# Tuning a nanobody against a sigma-70 region 2 domain protein

The target is an RNA polymerase sigma-70 region 2 domain-containing protein from Deinococcus cellulosilyticus: MWQVKTKNTIEMNNPHVLDLQYLHATYGSKVLTLATLLVGDKQVAEELMVNTFVEVHQKWHTFDPQQQDIQTFILQVTHRLCLKYLSQQRERPTLQVKWDAKQGRFVKNPS

The starting binder is a 113-residue nanobody: EVQLVESGGGVVQPGGSLRLSCVASRITVSIDIMAWYRQTPGNQRDWLATIFSGGITFYADSVKGRFTVSRDNAKNTVYLQMNSLRPEDTALYYCRDVNTDYWGQGTLVTVSS

Co-folded model of the target and the binder:
Amino acid sequence: MWQVKTKNTIEMNNPHVLDLQYLHATYGSKVLTLATLLVGDKQVAEELMVNTFVEVHQKWHTFDPQQQDIQTFILQVTHRLCLKYLSQQRERPTLQVKWDAKQGRFVKNPS
Amino acid sequence: EVQLVESGGGVVQPGGSLRLSCVASRITVSIDIMAWYRQTPGNQRDWLATIFSGGITFYADSVKGRFTVSRDNAKNTVYLQMNSLRPEDTALYYCRDVNTDYWGQGTLVTVSS
Repeated sequence: MWQVKTKNTIEMNNPHVLDLQYLHATYGSKVLTLATLLVGDKQVAEELMVNTFVEVHQKWHTFDPQQQDIQTFILQVTHRLCLKYLSQQRERPTLQVKWDAKQGRFVKNPS
Repeated sequence: EVQLVESGGGVVQPGGSLRLSCVASRITVSIDIMAWYRQTPGNQRDWLATIFSGGITFYADSVKGRFTVSRDNAKNTVYLQMNSLRPEDTALYYCRDVNTDYWGQGTLVTVSS
């Protein structure tokens, strides 16, 4: 596990330095609350919360704190990911295997 | 193009442990963000854990404290250490390269007395 830099060590003097642990600690509950409200499933909302911070990590170079506050940036990512998930619900594939109690293992579903 | 191969699945008794591996190949750069999922018949894939190249990790509440994800960047490998296994952990386990959205074929874990 990483040593996590805190707000009190480095980021106070460098506003463009990404600190995912700090952002998750600060905004994670708001992200999870929004995702849970939109999608209704706690397990899915947890994944969408982490995917929000994945996208924040990937797109950090595009964030300009003089044009947009960080909370709005993060919650807009959350909202978009939740809407994408909801739009894909009809098309999500199911697992193509089934449990075979006789063999004690998963086997391919014949259909 | 990235290719992911999971291994380490098998049959284990309740309370036991397994370590899964996911080796990434056919890449020109180190893996950045890797995730583990599992899936049971008739259900969507459940997210379990994500690890970034710098080592920061996130876990689903259902496995926090029992599962640990780690990485060996020199080998382009991520691991999932699964402890205190329960019958409900029986599933097909996948790794995923989050940036490319490539998935491995899965490795089967069966927890049965």

Residues are numbered sequentially along each chain, without an antibody numbering scheme. Nothing here has been measured: every structure and every effect on binding is a computed prediction.

The site is mostly helical. The target's Leu20, Val50 and Val54 offer hydrophobic surface, edged by its polar Gln21, His24, His57 and Gln58. The nanobody covers this patch mainly with CDR2, while its framework meets the target's charged Lys42, Glu46 and Glu47. The starting design is our first lead.

## Design 1

The binder changes Asp32 to Glu in CDR1, Ile56 to Phe in CDR2 and Asn99 to Leu in CDR3. The old residues respectively graze the target's His57, rest on its Gln21 and hydrogen-bond to its Gln58. Assessed together, the substitutions are predicted to outperform the start, making this the current lead.

Glu32 hydrogen-bonds to target His57, Phe56 covers target Leu20 as well as Gln21, and Leu99 leans on target Gln58. Longer reach and more buried surface plausibly help, though the credit can't be divided.

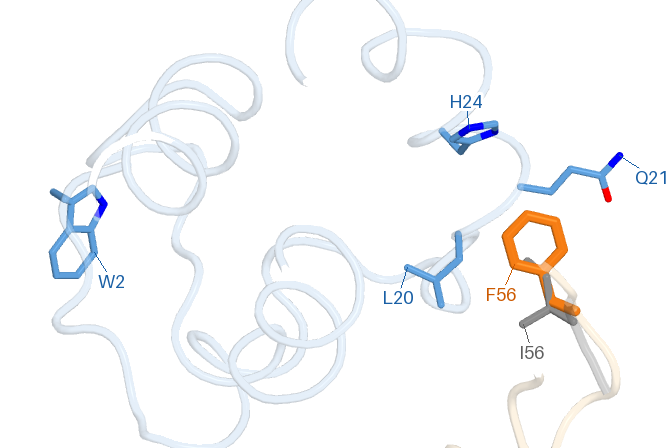
Binder Ile56 to Phe near target Leu20, Gln21 and His24, with the old side chain gray, the new one orange and target residues blue. The close-ups each come from a single predicted structure, whose polar contacts are dashed; the description keeps to bonds found in a majority of the models.

## Design 2

Binder Phe58, lying against the target's His24, Val50 and Phe53, becomes Asn, and Leu99, beside target Gln58, becomes Tyr. The predicted verdict is sharply reduced binding.

No reliable binding arrangement emerges. Asn may expose the hydrophobic patch, or Tyr may crowd its neighbors.

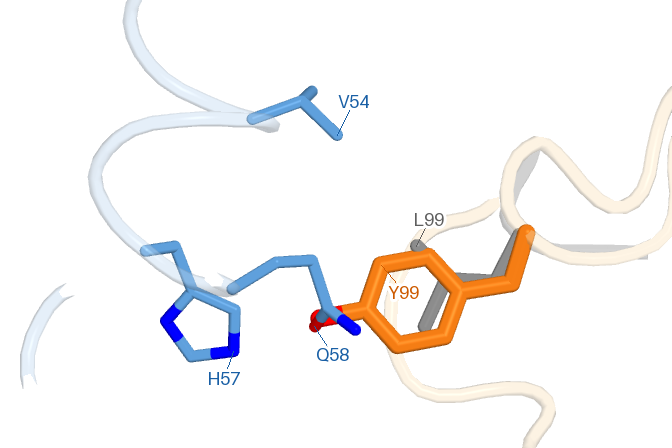
Binder Leu99 to Tyr, overlaid on the earlier pose, near target Val54, His57 and Gln58.

## Design 3

Binder Phe58 goes to Tyr over that same patch, and Val98, which touches target Val54, goes to Phe. This variant is modelled as a worse binder than the current lead.

Phe98 adds contact with target Asn51, but Tyr58 misses target Phe53, and binder Phe52 and Leu99 lose target His57 and Gln58 respectively. The extra bulk may unsettle nearby packing.

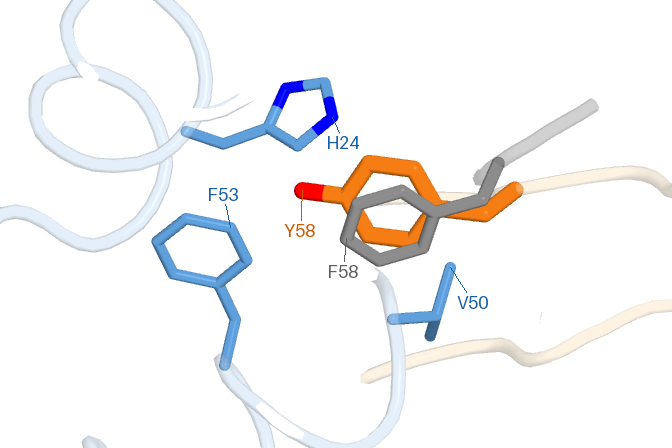
Binder Phe58 to Tyr beside target His24, Val50 and Phe53.

## Design 4

The binder takes Ile33 to Leu, Thr50 to Leu and Phe52 to Ile. Ile33 touches the target's Val54, Thr50 its Val50, and Phe52 its Leu20, Val54 and His57. Once these are introduced, predicted binding becomes far weaker.

The complex can't be placed with confidence. All the replacements are hydrophobic, which suggests that shape matters here too.

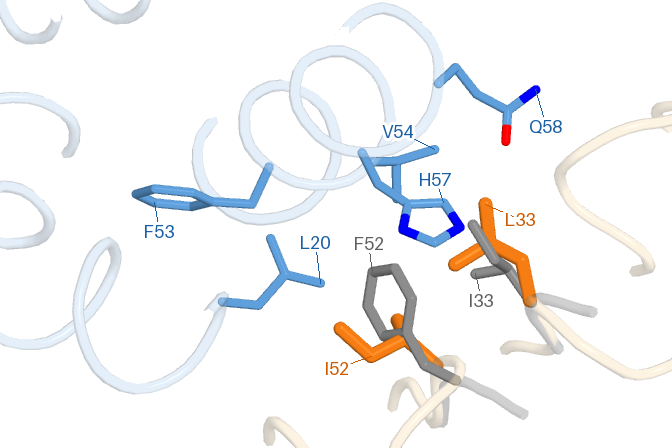
Binder Phe52 to Ile and Ile33 to Leu, overlaid on the earlier pose, near target Leu20, Val54 and His57.

## Design 5

Binder Glu32 reverts to Asp, Phe56 reverts to Ile, and Leu99 becomes Tyr, changing the partners of target His57, Leu20/Gln21 and Gln58. Versus the current lead, this is expected to be much the weaker binder.

Its pose is uncertain. Only Tyr99 separates it from the starting design, which does dock, so suspicion falls on that ring.

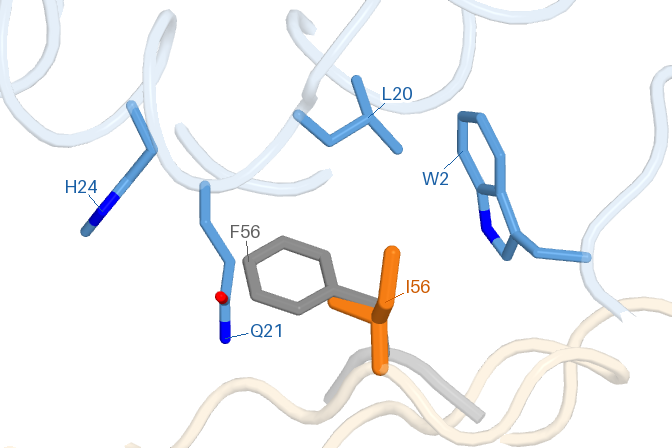
Binder Phe56 to Ile near target Leu20, Gln21 and His24.

## Design 6

The binder changes Glu32 to Ser, Phe52 to Asn and Phe56 to Gly, residues that together contact target Leu20, Gln21, Val54 and His57. With these in place, it falls far below the current lead in predicted binding.

No convincing complex forms, probably because so much hydrophobic cover is gone.

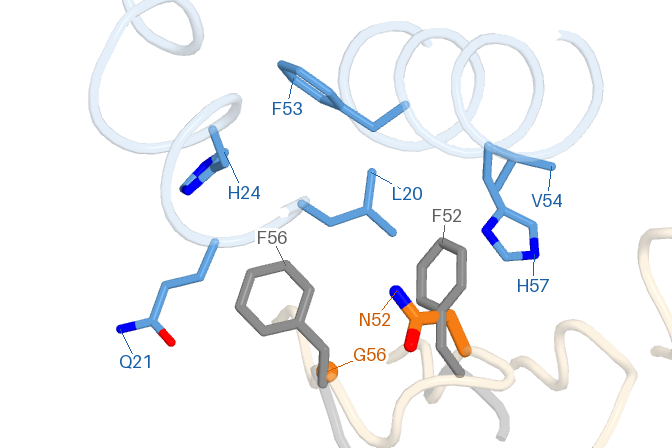
Binder Phe52 to Asn and Phe56 to Gly, overlaid on the earlier pose, near target Leu20, Gln21 and Val54.

## Design 7

Next come binder Thr50 to Pro, Phe52 to Arg and Phe58 to Tyr, all at the patch around target Val50 and Val54. Assessed as a set, they are predicted to underperform the current lead badly.

Docking is again unresolved. Pro may distort the binder's strand, and Arg would put charge against a greasy surface.

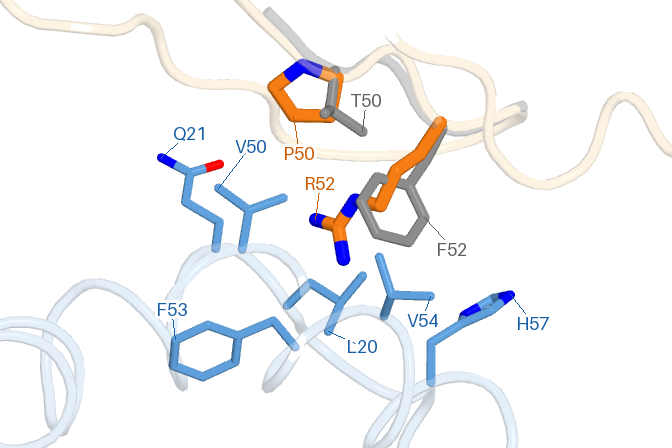
Binder Phe52 to Arg and Thr50 to Pro, overlaid on the earlier pose, near target Leu20, Val50 and Val54.

## Design 8

Binder Phe56, on target Leu20 and Gln21, becomes Trp, and Val98, on target Val54, becomes Arg. The computed verdict is improved binding, and this becomes the current lead.

Trp56 extends to target His24. Arg98 hydrogen-bonds to target Asn51 and makes a backbone hydrogen bond with target Gln58. Its long, polar side chain seems suited to this amide-rich edge, although either substitution could supply the gain.

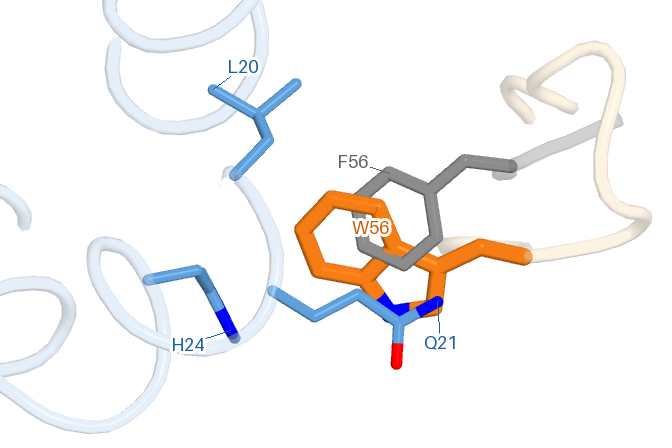
Binder Phe56 to Trp against target Leu20, Gln21 and His24.

## Design 9

Binder Phe52, Phe58 and Arg98 all become Leu. Phe52 covers target Leu20 and Val54, Phe58 covers target His24, Met49 and Val50, and Arg98 bonds to target Asn51 and Gln58. The model rates this a far worse binder than the current lead.

Leu58 keeps target His24 and Val50, but Leu52 and Leu98 scarcely reach the surface. Leucine is probably a poor stand-in for a broad ring or a hydrogen-bond donor.

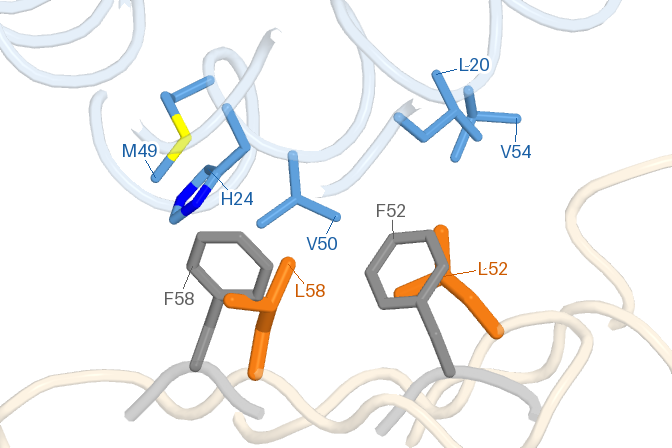
Binder Phe58 to Leu and Phe52 to Leu near target Leu20, His24, Val50 and Val54.

## Design 10

Binder Thr50, against target Val50, becomes Ile, while Arg98, bonded to target Asn51 and Gln58, becomes Met. Once both are introduced, the modelled binding is much weaker.

Ile50 keeps the same partner, and Met98 simply rests on target Val54. The missing hydrogen bonds are a likely cost, though Ile's bulk may contribute.

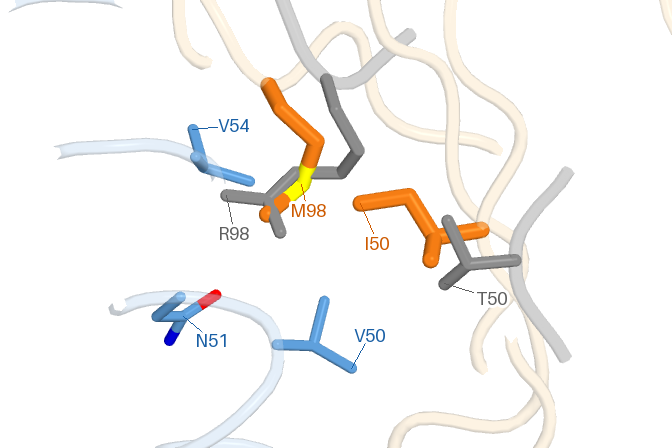
Binder Arg98 to Met and Thr50 to Ile near target Val50, Asn51 and Val54.

## Design 11

The binder takes Glu32 to Ile, Thr50 to Leu and Arg98 to Tyr, at its contacts with target His57, Val50 and Asn51/Gln58. Versus the current lead, it is predicted to be far weaker.

The pose shifts and Ile32 finds no stable partner. Leu50 stays on target Val50, and Tyr98 hydrogen-bonds to target Asn51 but loses Gln58. Keeping the Asn51 bond is apparently not enough.

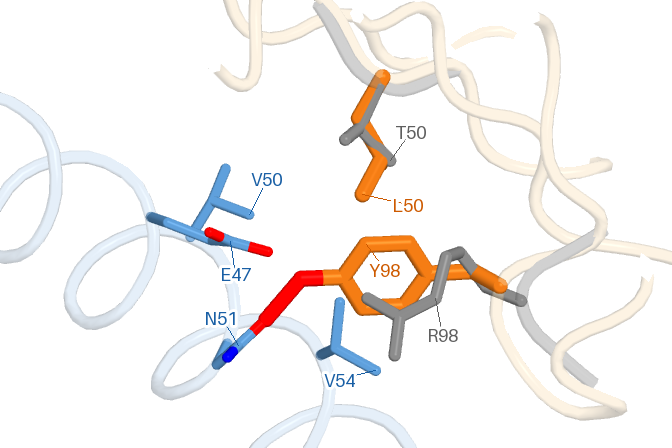
Binder Arg98 to Tyr and Thr50 to Leu near target Val50, Asn51 and Val54, with the old binder overlaid on the new pose.

## Design 12

Binder Glu32 goes to Leu, Phe52 to Leu and Phe58 to His, altering the bond to target His57 and the rings over target Leu20 and Val50. With these in place, the binder is expected to trail the current lead.

It docks differently: Leu32 has no lasting contact, Leu52 moves to target His24, and His58 hydrogen-bonds to target Glu46. That bond seemingly can't replace the original packing.

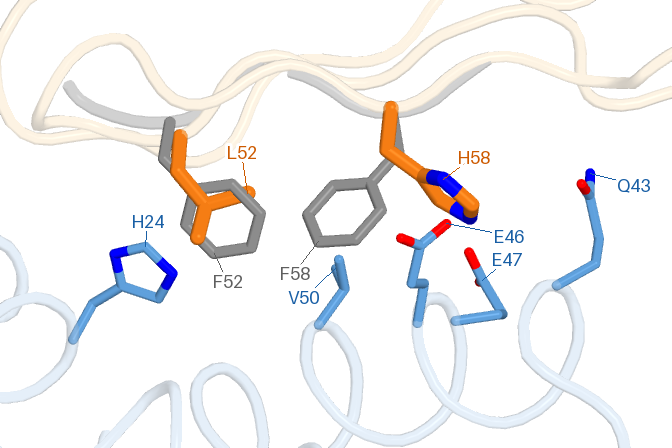
Binder Phe58 to His and Phe52 to Leu near target His24, Gln43 and Glu46, with the old binder overlaid on the new pose.

## Design 13

Binder Phe52, on target Leu20 and Val54, becomes Leu, and Phe58, on target His24, Met49 and Val50, becomes Trp. Assessed in the model, the pair underperforms the current lead.

Trp58 reaches target Leu20, but Leu52 slides to target His57, and binder Glu32 loses its hydrogen bond there. Moving bulk between these positions appears to nudge the binder out of place.

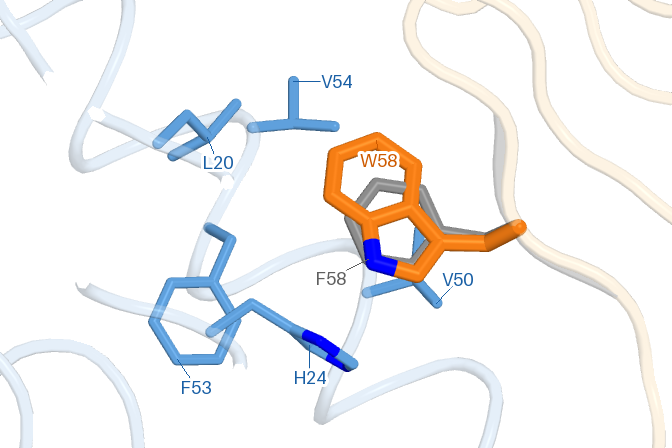
Binder Phe58 to Trp near target Leu20, His24 and Val50, with the old binder overlaid on the new pose.

## Design 14

At the same contacts, binder Phe52 becomes Ala and Phe58 becomes Tyr. The verdict is a predicted reduction in binding.

Tyr58 keeps Phe's partners and adds target Glu46, while Ala52 only brushes target Leu20. The space left by the missing ring probably outweighs that addition.

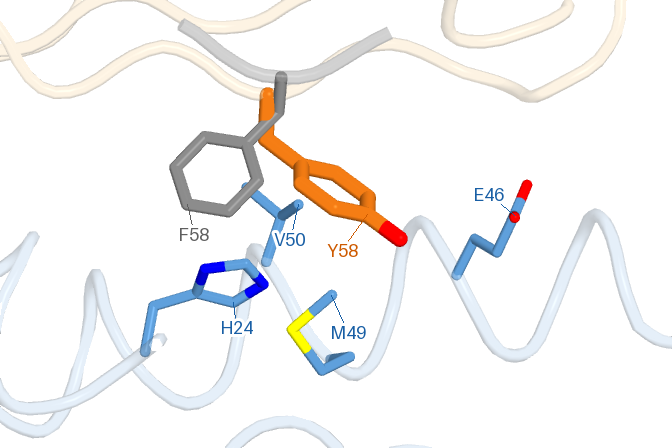
Binder Phe58 to Tyr among target His24, Glu46, Met49 and Val50.

## Design 15

Binder Trp56, on target Leu20, Gln21 and His24, returns to Phe. Phe58, on target His24, Met49 and Val50, becomes Pro. This variant is computed to be a better binder and takes over as the current lead.

The pose shifts, with Phe56 keeping Trp's partners and Pro58 touching only target Val50. Binder Arg98 gains target Val54 and Gln44 bonds to target Tyr85, while Leu99 leaves target Gln58. Compact, rigid Pro may let the binder settle better, but the contacts don't fully explain the gain.

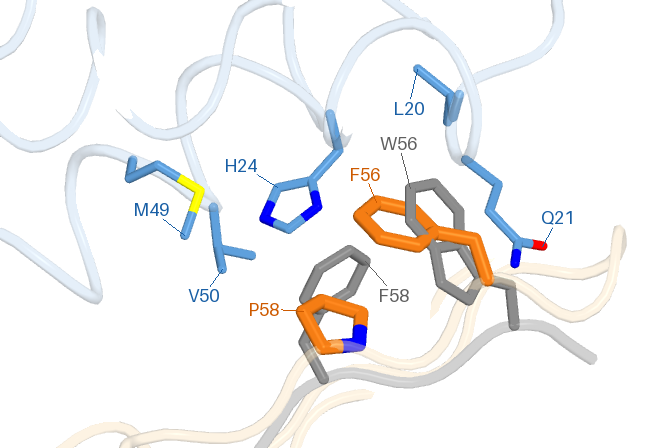
Binder Trp56 to Phe and Phe58 to Pro near target Leu20, His24 and Val50.

## Design 16

Binder Thr50, on target Val50, becomes Trp, and Phe52, now on target Leu20, Phe53 and Val54, becomes Tyr. Once these are introduced, binding is predicted to weaken greatly.

There is no trustworthy pose. Trp may not fit, and Tyr's hydroxyl may be unwelcome among hydrophobic neighbors.

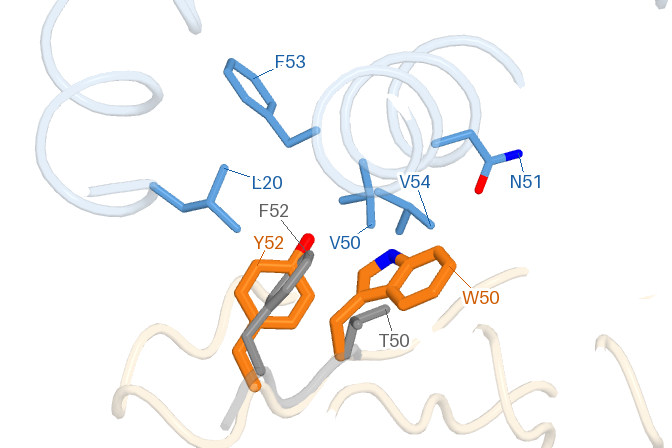
Binder Phe52 to Tyr and Thr50 to Trp, overlaid on the earlier pose, near target Leu20, Val50 and Phe53.

## Design 17

The binder takes Ile33 to Val, Pro58 to Phe and Arg98 to Ile, at its contacts with target Val54/His57, Val50 and Asn51/Val54/Gln58. Versus the current lead, it is modelled as much weaker.

In a shifted pose, Phe58 regains target His24, but Val33 loses target His57 and Ile98 hardly meets the target. Losing Arg's hydrogen bonds is again a plausible cause.

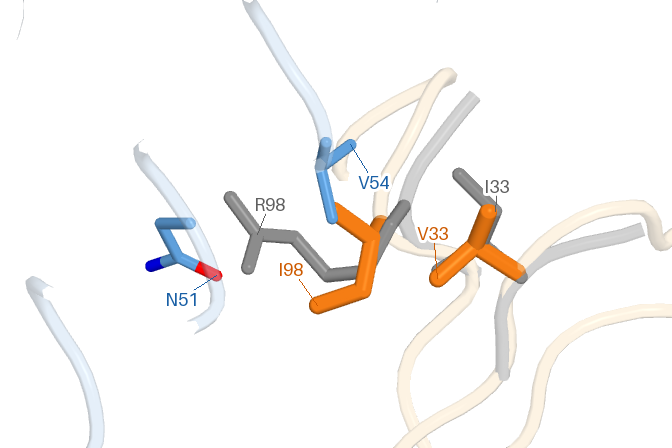
Binder Arg98 to Ile and Ile33 to Val near target Asn51 and Val54, with the old binder overlaid on the new pose.

## Design 18

Binder Phe56, over target Leu20, Gln21 and His24, becomes Glu, and Arg98, bonded to target Asn51 and Gln58, becomes Tyr. With both in place, predicted binding falls far short of the current lead.

The model finds no dependable arrangement. Glu would offer charge to a leucine, and Tyr probably can't reproduce Arg's flexible reach.

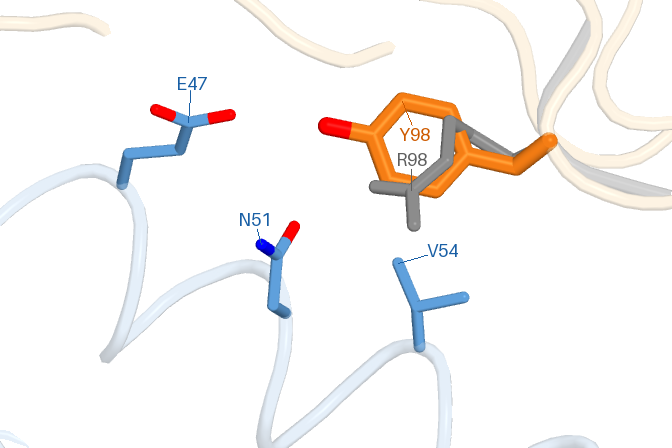
Binder Arg98 to Tyr, overlaid on the earlier pose, near target Glu47, Asn51 and Val54.

## Design 19

Binder Pro58, on target Val50, becomes Gln, and CDR3's Tyr102, on target Lys102, becomes Asn. Assessed together, they are predicted to underperform the current lead by a wide margin.

The new Gln hydrogen-bonds to target His24, but Asn102 holds no steady contact. The pose shifts, and binder Gln44 loses its bonds to target Tyr85 and Gln89. These losses likely outweigh the new bond.

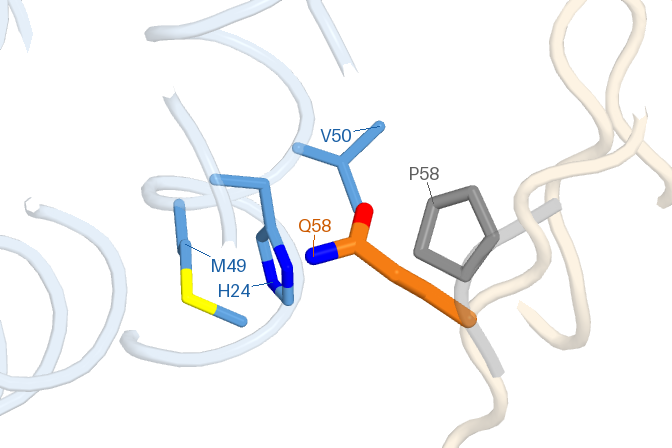
Binder Pro58 to Gln near target His24, Met49 and Val50.

## What this target wants

The best overall is design 15, predicted to bind far better than the start, with a confidently modelled interface: EVQLVESGGGVVQPGGSLRLSCVASRITVSIEIMAWYRQTPGNQRDWLATIFSGGFTPYADSVKGRFTVSRDNAKNTVYLQMNSLRPEDTALYYCRDRLTDYWGQGTLVTVSS

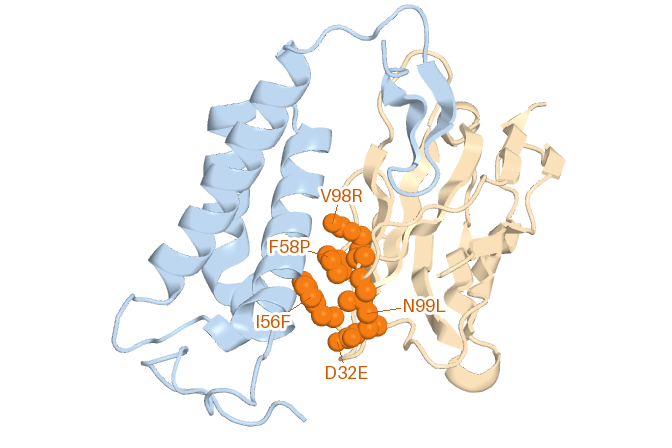
The final complex, with the target pale blue, the binder pale orange and side chains that differ from the start as orange spheres.

It carries Glu32, Phe56, Pro58, Arg98 and Leu99. Substitutions always came in groups, so individual preferences are inferences.

The predictions favor a hydrophobic center: binder Phe52 over target Leu20, Phe53 and Val54, with Ile33 nearby and an aromatic ring at binder position 56 over target Leu20, Gln21 and His24. Against target Val50 they favor compact Thr50 and Pro58, though Phe also serves at 58.

At the rim they favor long polar side chains, with binder Glu32 reaching target His57 and Arg98 reaching target Asn51. Binder Tyr102 on target Lys102 looks worth keeping. So do the untested framework contacts, including Tyr37 and Trp47 at target Glu47, Gln44 at target Tyr85 and Gln89, and Asp61's salt bridge to target Lys42.

They argue against replacing binder Phe52 or Thr50, trading Arg98 for a hydrophobic or aromatic residue, stripping the ring from position 56, or placing Tyr at 99.